Tuning a nanobody against a MazG-like protein

The target was a Clostridium protein containing an NTP pyrophosphohydrolase MazG-like domain. The site was a helical surface rich in glutamate and aspartate, with a few basic and hydrophobic residues and an adjoining loop.

Target sequence: MMIKFMQLGKNPVTGEDNEKDTWELINKDFKEESNEMLEAIQEGKLIHIAEETFDVIQVCIRSLVLLKKNGINLEVENKQHNKKLVKRRWNYLRFIRVFWDK

Starting nanobody: QVQLVETGGGLVQPGGSLRLSCTASGYAIDSHSNNWVRQAPGKGLEWLSGITGSRGSAYYVDSVKGRFTISRDNAKNTLYLQMNSLQPDDTAVYFCARSKGIYRPFEFDYWGQGTQVTVSS

Folding the sequences together gives this model.
């Protein structure tokens, strides 16, 4: 199974431009989308949960992009995070691999 | 509970102006995109304008650009539509509507009751 996530740029209709993203905007948008996901879970409709899950993922992708722009090595930080999960005694079922296209 | 209430409709002569208000409760007006939508007699819904939640960017359908201005007052939790140069074909019920999320600006989850705008001599 393959899932592709887009790194969004400009929306020419709304004027929103993710190339000018900030931590303040990510904070506000994460609060909005996470609340929509919680409401969808409460409602219990799987299609709505899926839609809100992907919207939350989009905000998290913006966070990763902004971290990378600020000099964070995402591969290093991801490896460190996985090591911490194993140290905290999590077993893993598999890796889900994400490729960042150039 | 989320609620939207429109006010400011009425009868106006061609070329006149009106300002509509939409007071929100149950959420902060700047936490979501909010919109104006109208329904002319015997016609379907027509989206007119929106303002994005986090950035506050205003955008419009081409037919109202330059005549209509969307704005908001976060302290009053109120959305506005300033309508200038009104013509008889602007006669409609005007609704405010909240967008479902930042990636779905044209899908609406909450609507007001609507306010009537009538443009005639």
């Amino acid at each position: 199974m393959m899932i592709k996530f887009m790194q969004l740029g400009k929306n020419p209709v709304t004027g929103e431009d993710n190339e000018k993203d900030t931590w303040e905007l990510i904070n506000k948008d994460f609060k909005e989308e996470s609340n929509e996901m919680l409401e969808a879970i409460q409602e219990g409709k799987l299609i709505h949960i899926a839609e809100e899950t992907f919207d939350v993922i989009q905000v998290c992708i913006r966070s990763l992009v902004l971290l990378k722009k600020n000099g964070i090595n995402l591969e290093v930080e991801n490896k460190q995070h996985n090591k911490k999960l194993v140290k905290r005694r999590w077993n893993y079922l598999r890796f889900i691999r994400v490729f960042w296209d150039k | 509970q989320v609620q939207l209430v429109e006010t400011g409709g009425g009868l106006v002569q061609p070329g006149g102006s009106l300002r509509l208000s939409c007071t929100a409760s149950g959420y902060a007006i700047d936490s979501h995109s909010n919109n104006w939508v109208r329904q002319a007699p015997g016609k379907g819904l027509e989206w007119l304008s929106g303002i994005t939640g986090s950035r506050g960017s205003a955008y419009y359908v081409d037919s109202v650009k330059g005549r209509f201005t969307i704005s908001r007052d976060n302290a009053k939790n109120t959305l506005y539509l300033q309508m200038n140069s009104l013509q008889p074909d602007d006669t409609a019920v005007y609704f405010c509507a909240r967008s479902k999320g930042i990636y779905r600006p044209f899908e609406f989850d909450y609507w007001g009751q609507g306010t009537q705008v009538t443009v005639s001599s």

Numbering runs sequentially along each chain, without an antibody scheme. All structures and changes in binding described here were computed, not measured. Each variant was made from the parent sequence, the best design up to that point.

D30L+I102R changed the nanobody's D30, which grazed target K28 from CDR1, and I102, which lay against target D29 and E33 from CDR3. Predicted binding was reduced. No reliable pose emerged, so contacts could not explain the loss.

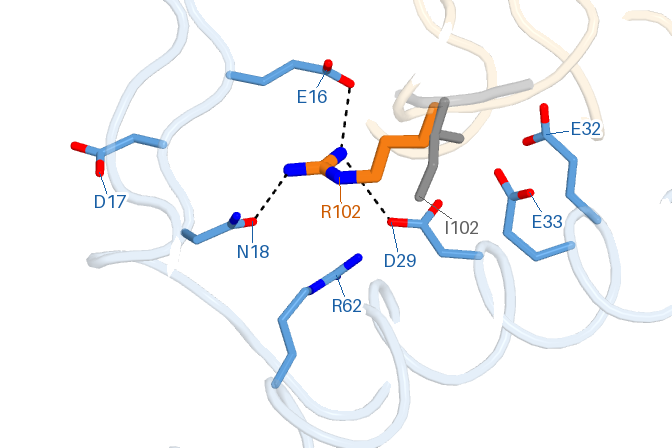
I102R near target D29, E33 and R62, with the old side chain gray, the new one orange and target residues blue. The close-ups each come from a single predicted structure, whose polar contacts are dashed; the text follows the consensus of the predictions, so the two can differ.

S31Y+K100R replaced a CDR1 serine that brushed target E32 and a CDR3 lysine that brushed target E36. This variant was predicted to bind better and became the parent sequence. Y31 rested against target K28 and K31, while R100 formed salt bridges with target E51 and E52, which binder R104 gave up. Both the added packing and arginine's broad charged group may have helped.

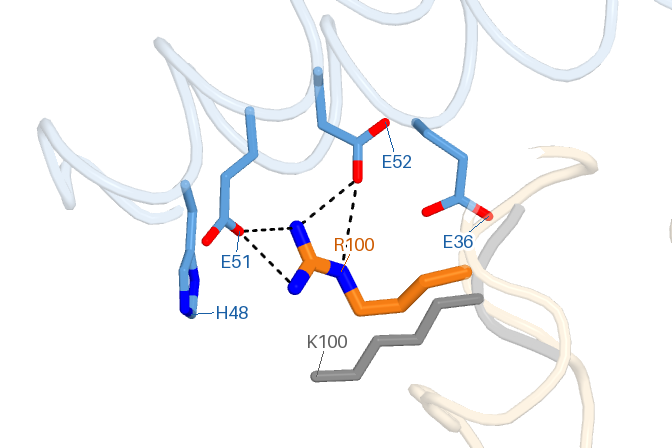
K100R with target E36, H48, E51 and E52.

Y31E+R100Y revisited those positions, then in contact with target K28 and K31 and with E51 and E52, respectively. The pair was predicted to weaken binding. Neither new side chain made more than glancing contact, and binder R104 returned to E51 and E52 at the expense of target D55. Nearby lysines were apparently not enough to give E31 a salt bridge.

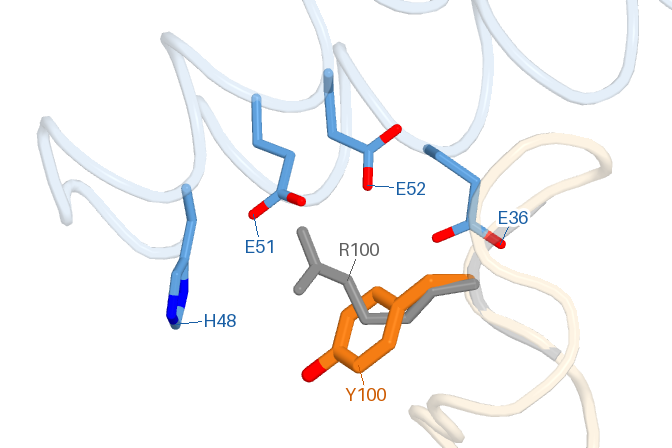
R100Y with target E36, H48, E51 and E52.

Y31S+H32Y altered the tyrosine lying on target K28 and K31, and a histidine that touched target E32 and hydrogen-bonded to E36. It was predicted to bind worse. Y32 kept the packing without the hydrogen bond, S31 only skimmed E32, and binder D30 lost a salt bridge to K28. CDR1 seemed to loosen at several points.

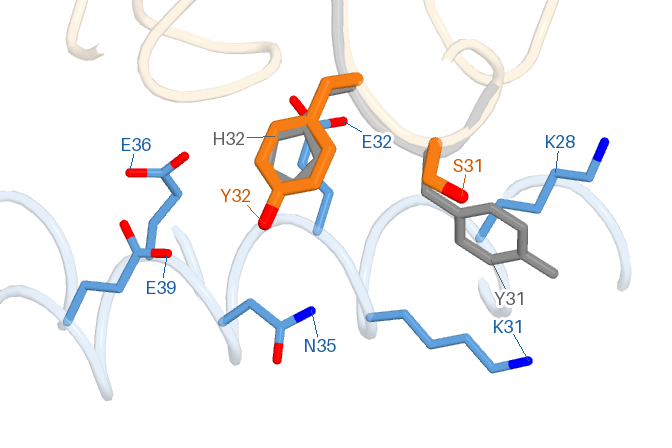
H32Y and Y31S with target K28, K31, E32 and E36.

R98S exchanged a CDR3 arginine that formed salt bridges with target E36 and E39. This substitution was predicted to destabilize the complex. Serine made no lasting contact, and binder H32 also lost its hold on target E32 and E36. The arginine probably both offset the acidic charge and helped seat CDR1.

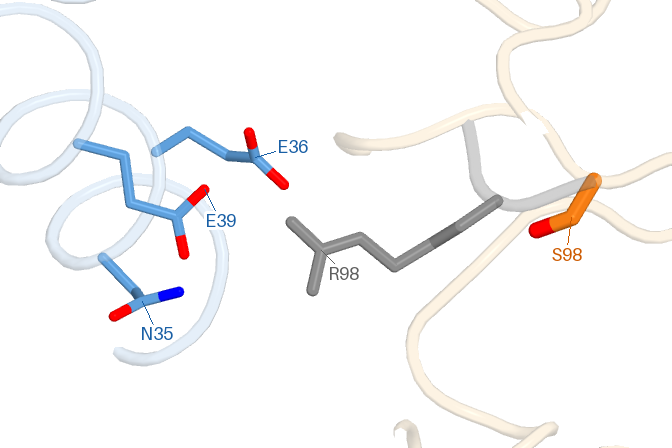
R98S with target N35, E36 and E39.

Y31S+S33H changed the tyrosine against target K28 and K31, along with a serine that scarcely reached target E32. Predicted binding fell. H33 gained a hydrogen bond to target E16, but the lysine packing disappeared, as did the salt bridge from binder R100 to target E51. Those losses presumably outweighed the new bond.

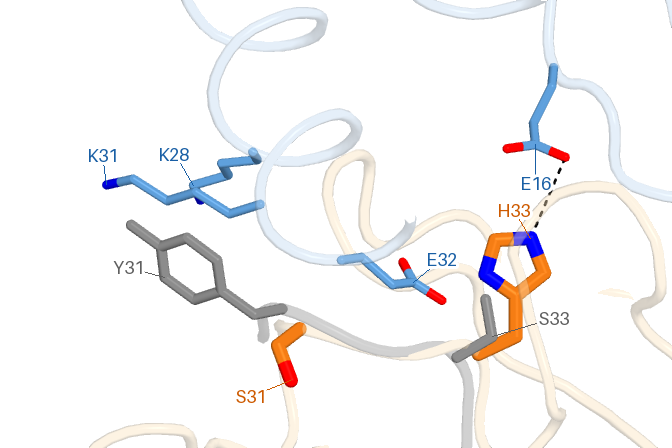
Y31S and S33H with target E16, K28, K31 and E32.

R100S+I102L replaced the arginine paired with target E51 and E52 and the isoleucine against target D29 and E33. The variant was predicted to bind worse. Leucine preserved that packing and added a backbone hydrogen bond to target E32, whereas S100 only grazed E36. Losing the arginine was the likelier cause, even though binder R104 took over its partners.

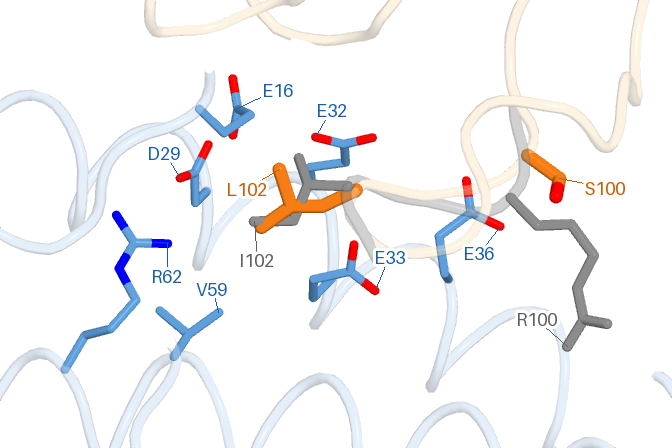
I102L and R100S with target D29, E32, E33 and E36.

Y31Q altered only the tyrosine resting on target K28 and K31. Predicted binding was essentially unchanged, and the parent sequence kept Y31. Glutamine hydrogen-bonded to the backbone of K28, suggesting that a polar contact could stand in for aromatic packing here.

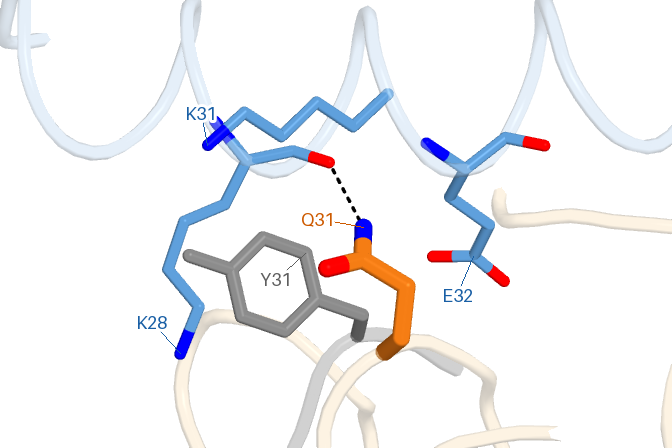
Y31Q with target K28, K31 and E32.

S54N+F106L changed a CDR2 serine that touched target K28 and hydrogen-bonded to D29, and a CDR3 phenylalanine against target V13. Predicted binding was sharply reduced. N54 kept serine's contacts and added target L25, but L106 had no stable partner, and binder R100 lost its bridge to target E51. Leucine may have been too short to reach V13, though the larger residue at 54 could also have shifted the fit.

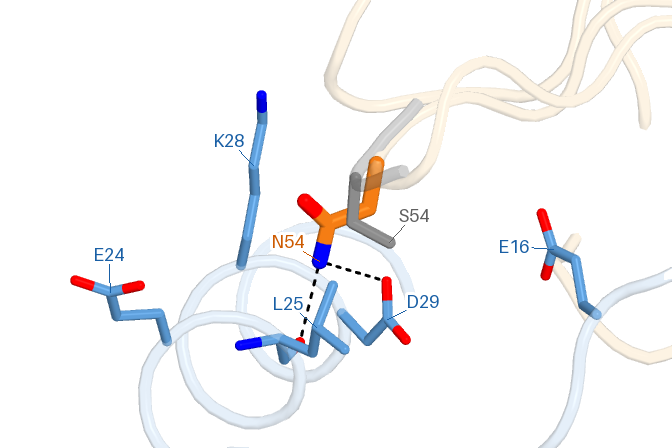
S54N with target L25, K28 and D29.

Y59W+G101K enlarged a CDR2 tyrosine lying on target V13 and T14, and a CDR3 glycine lightly touching target E32, E33 and E36. It was predicted to bind far worse, and the nanobody could not be placed with confidence. Crowding at either position was plausible, despite lysine's complementary charge.

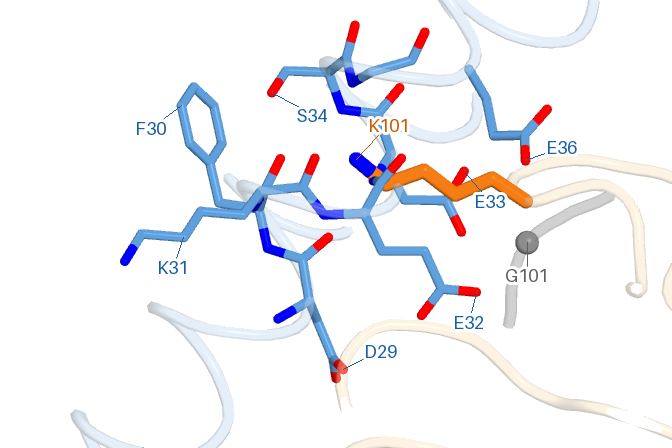
G101K laid onto the parent's pose, with target E32, E33 and E36.

G101N+Y103N changed the same glycine together with Y103, which nestled among target L8, E33, D55, Q58 and V59 and hydrogen-bonded to R62. The pair was predicted to weaken binding greatly. There was no dependable pose to inspect, but asparagine seemed unlikely to fill the space left by the ring.

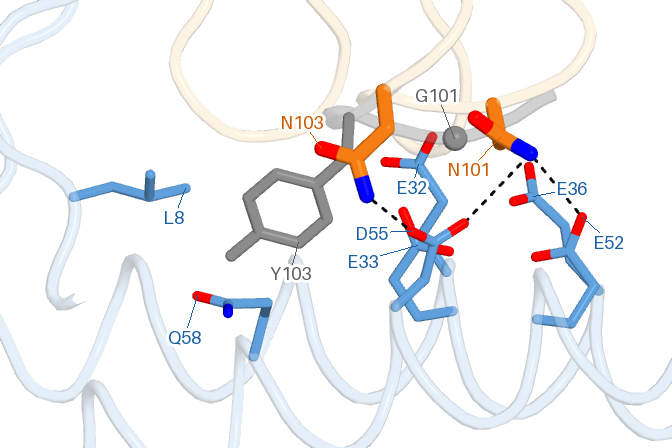
Y103N and G101N with target L8, E32, E33, D55 and Q58.

Y59T+Y103R replaced both the tyrosine on target V13 and T14 and the one bonded to target R62. Predicted binding dropped steeply, again without a trustworthy pose. Positive charge near target D55 apparently could not make up for the missing rings, although their separate contributions remained unknown.

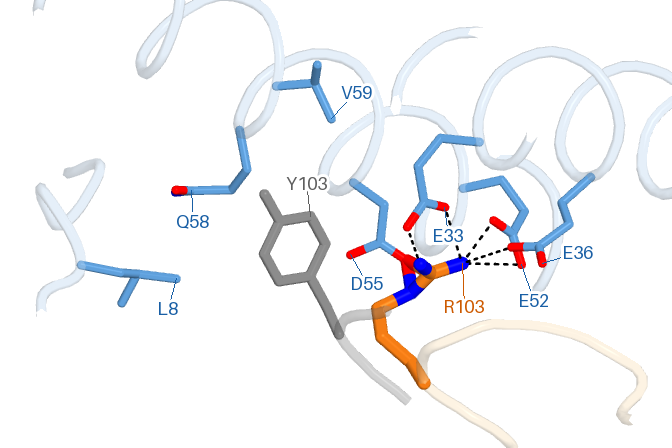
Y103R with target L8, E33, D55, Q58 and V59.

S54V+Y59A altered the serine bonded to target D29 and the tyrosine covering target V13 and T14. This was predicted to destabilize the complex. V54, lacking a hydroxyl, left D29 for target K31 and E32 while still touching K28, and A59 retained only T14. Binder Y31 lost its lysine contacts, suggesting a slide into a less favorable position.

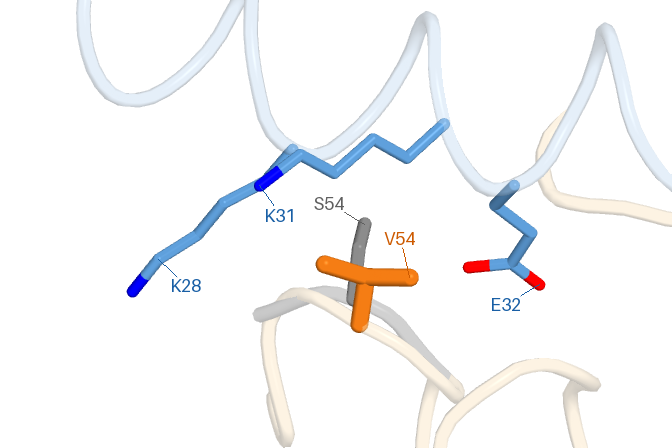
S54V with target K28, K31 and E32, the old binder laid onto the new pose.

R55W+G101R changed a CDR2 arginine that contacted target E16, D17 and L25, and the glycine beside target E32, E33 and E36. The variant was predicted to bind much worse. W55 spread along the target loop and R101 formed salt bridges with target E51 and E52, but binder H32 and R98 both lost their bonds to E36. The new contacts seemed to come at the cost of more valuable ones.

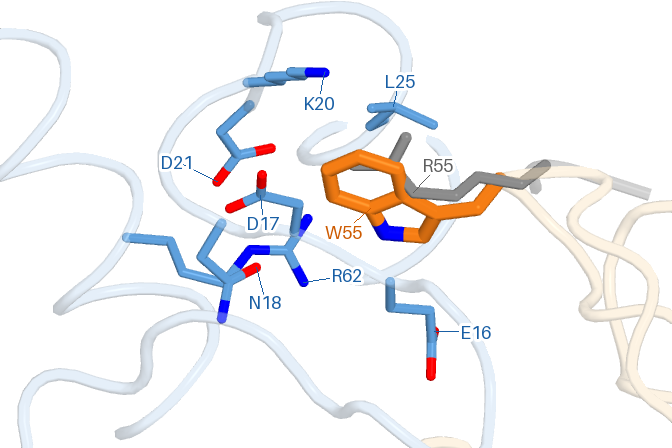
R55W with target E16, D17, N18, K20, D21 and L25.

S33V+P105I replaced the serine just touching target E32 and a CDR3 proline resting on target T14. Predicted binding improved, and both substitutions entered the parent sequence. V33 made a backbone hydrogen bond to E32, while I105 only brushed target V13 and T14. Binder T52 also gained packing against T14, and R55 a salt bridge to target D21, so the benefit may have come from the loops settling differently.

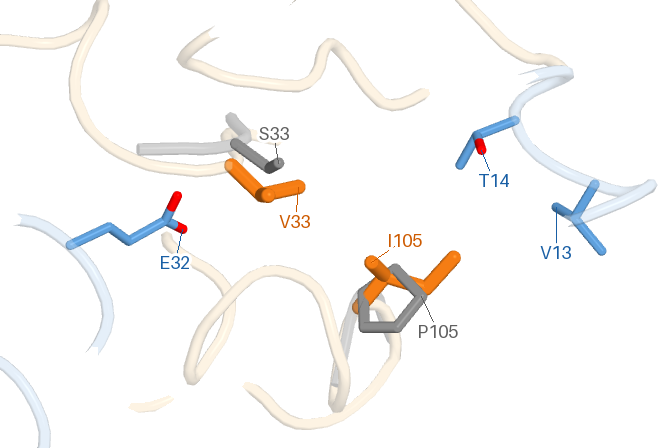
P105I and S33V with target V13, T14 and E32.

A58T changed a CDR2 alanine with no persistent target contact. Predicted binding stayed about the same, and alanine was retained. Threonine found no partner either, as might be expected outside the interface.

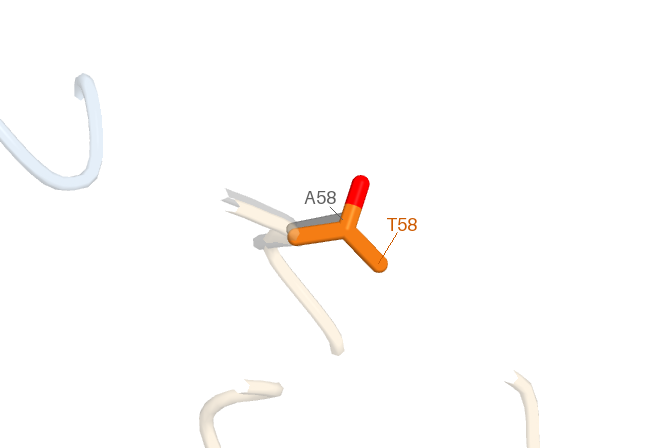
A58T, with no target residue close enough to draw.

T52Y+G101E altered a CDR2 threonine that touched target T14 and hydrogen-bonded to E16, plus the glycine near target E32, E33 and E36. It was predicted to destabilize the complex severely, and no convincing pose was found. Charge repulsion may have contributed, but variants with basic or neutral replacements for G101 had also fared badly, hinting at a need for little bulk or a flexible backbone. G101 was never changed alone, however.

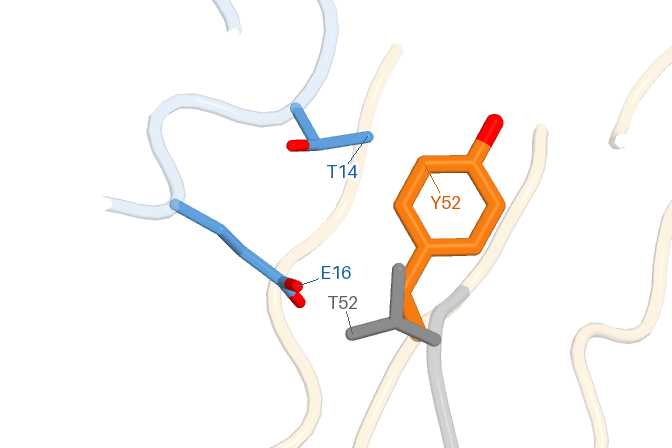
T52Y laid onto the parent's pose, with target T14 and E16.

Y31S+S57T exchanged the tyrosine on target K28 and K31 and a CDR2 serine hydrogen-bonded to target E16. Predicted binding was greatly reduced. S31 merely skimmed target E32 and T57 skimmed T14, while binder T52 also lost its bond to E16. Threonine's extra methyl group may have upset this polar network, compounding the lost CDR1 packing.

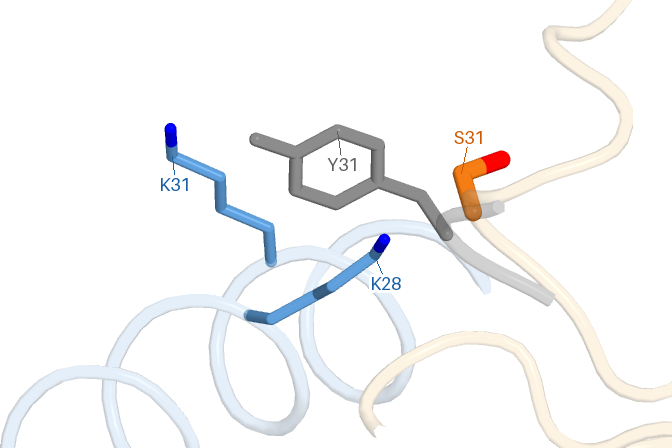
Y31S with target K28 and K31.

D109S replaced a CDR3 aspartate that sat close to the like charges of target E36 and E39. The substitution was predicted to strengthen binding and was kept. Serine hardly touched E36, but neighboring binder Y110 gained a hydrogen bond to E39. Relief of repulsion was the likely reason.

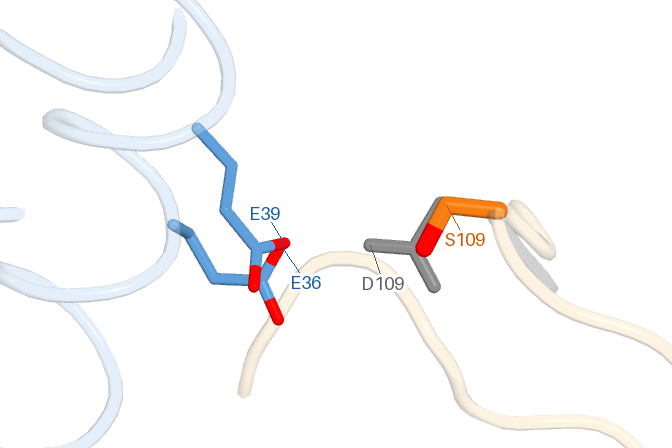
D109S with target E36 and E39.

The best design carried S31Y+S33V+K100R+P105I+D109S. It was predicted to bind far better than the starting nanobody, with a confidently modelled interface.

Final sequence: QVQLVETGGGLVQPGGSLRLSCTASGYAIDYHVNNWVRQAPGKGLEWLSGITGSRGSAYYVDSVKGRFTISRDNAKNTLYLQMNSLQPDDTAVYFCARSRGIYRIFEFSYWGQGTQVTVSS

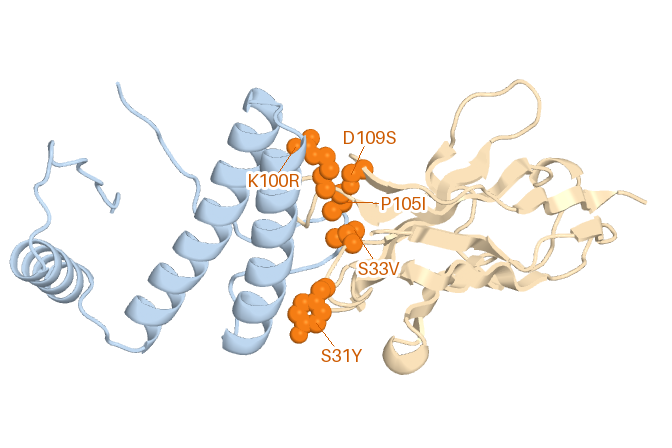
The final complex, with the target pale blue, the binder pale orange and side chains that differ from the start as orange spheres.

Overall, the predictions favored well-placed positive charge against the target's acidic helices: binder R98 at E36 and E39, R100 at E51 and E52, and R104 at D55. Beside E36 and E39, neutral serine at binder position 109 was preferred to aspartate. Charge alone was not enough, since variants adding basic residues at 101, 102 or 103 were all predicted to bind worse.

The favored designs also kept aromatic packing, with binder Y103 among target L8, Q58 and V59, and Y59 and F106 against target V13. Binder position 31 accepted tyrosine or glutamine to engage target K28, while H32 hydrogen-bonded to target E36. Small hydroxyl-bearing residues suited CDR2, with T52 and S57 at target E16 and S54 at D29. Binder V33 and I105 helped as a pair.

Much of this evidence came from paired substitutions, so individual roles remained partly inferred. Within that limit, the predictions favored keeping glycine at 101, and argued against shrinking the aromatic residues to small side chains, enlarging the small CDR2 hydrogen-bonders, or gaining contacts at the expense of those around target E36.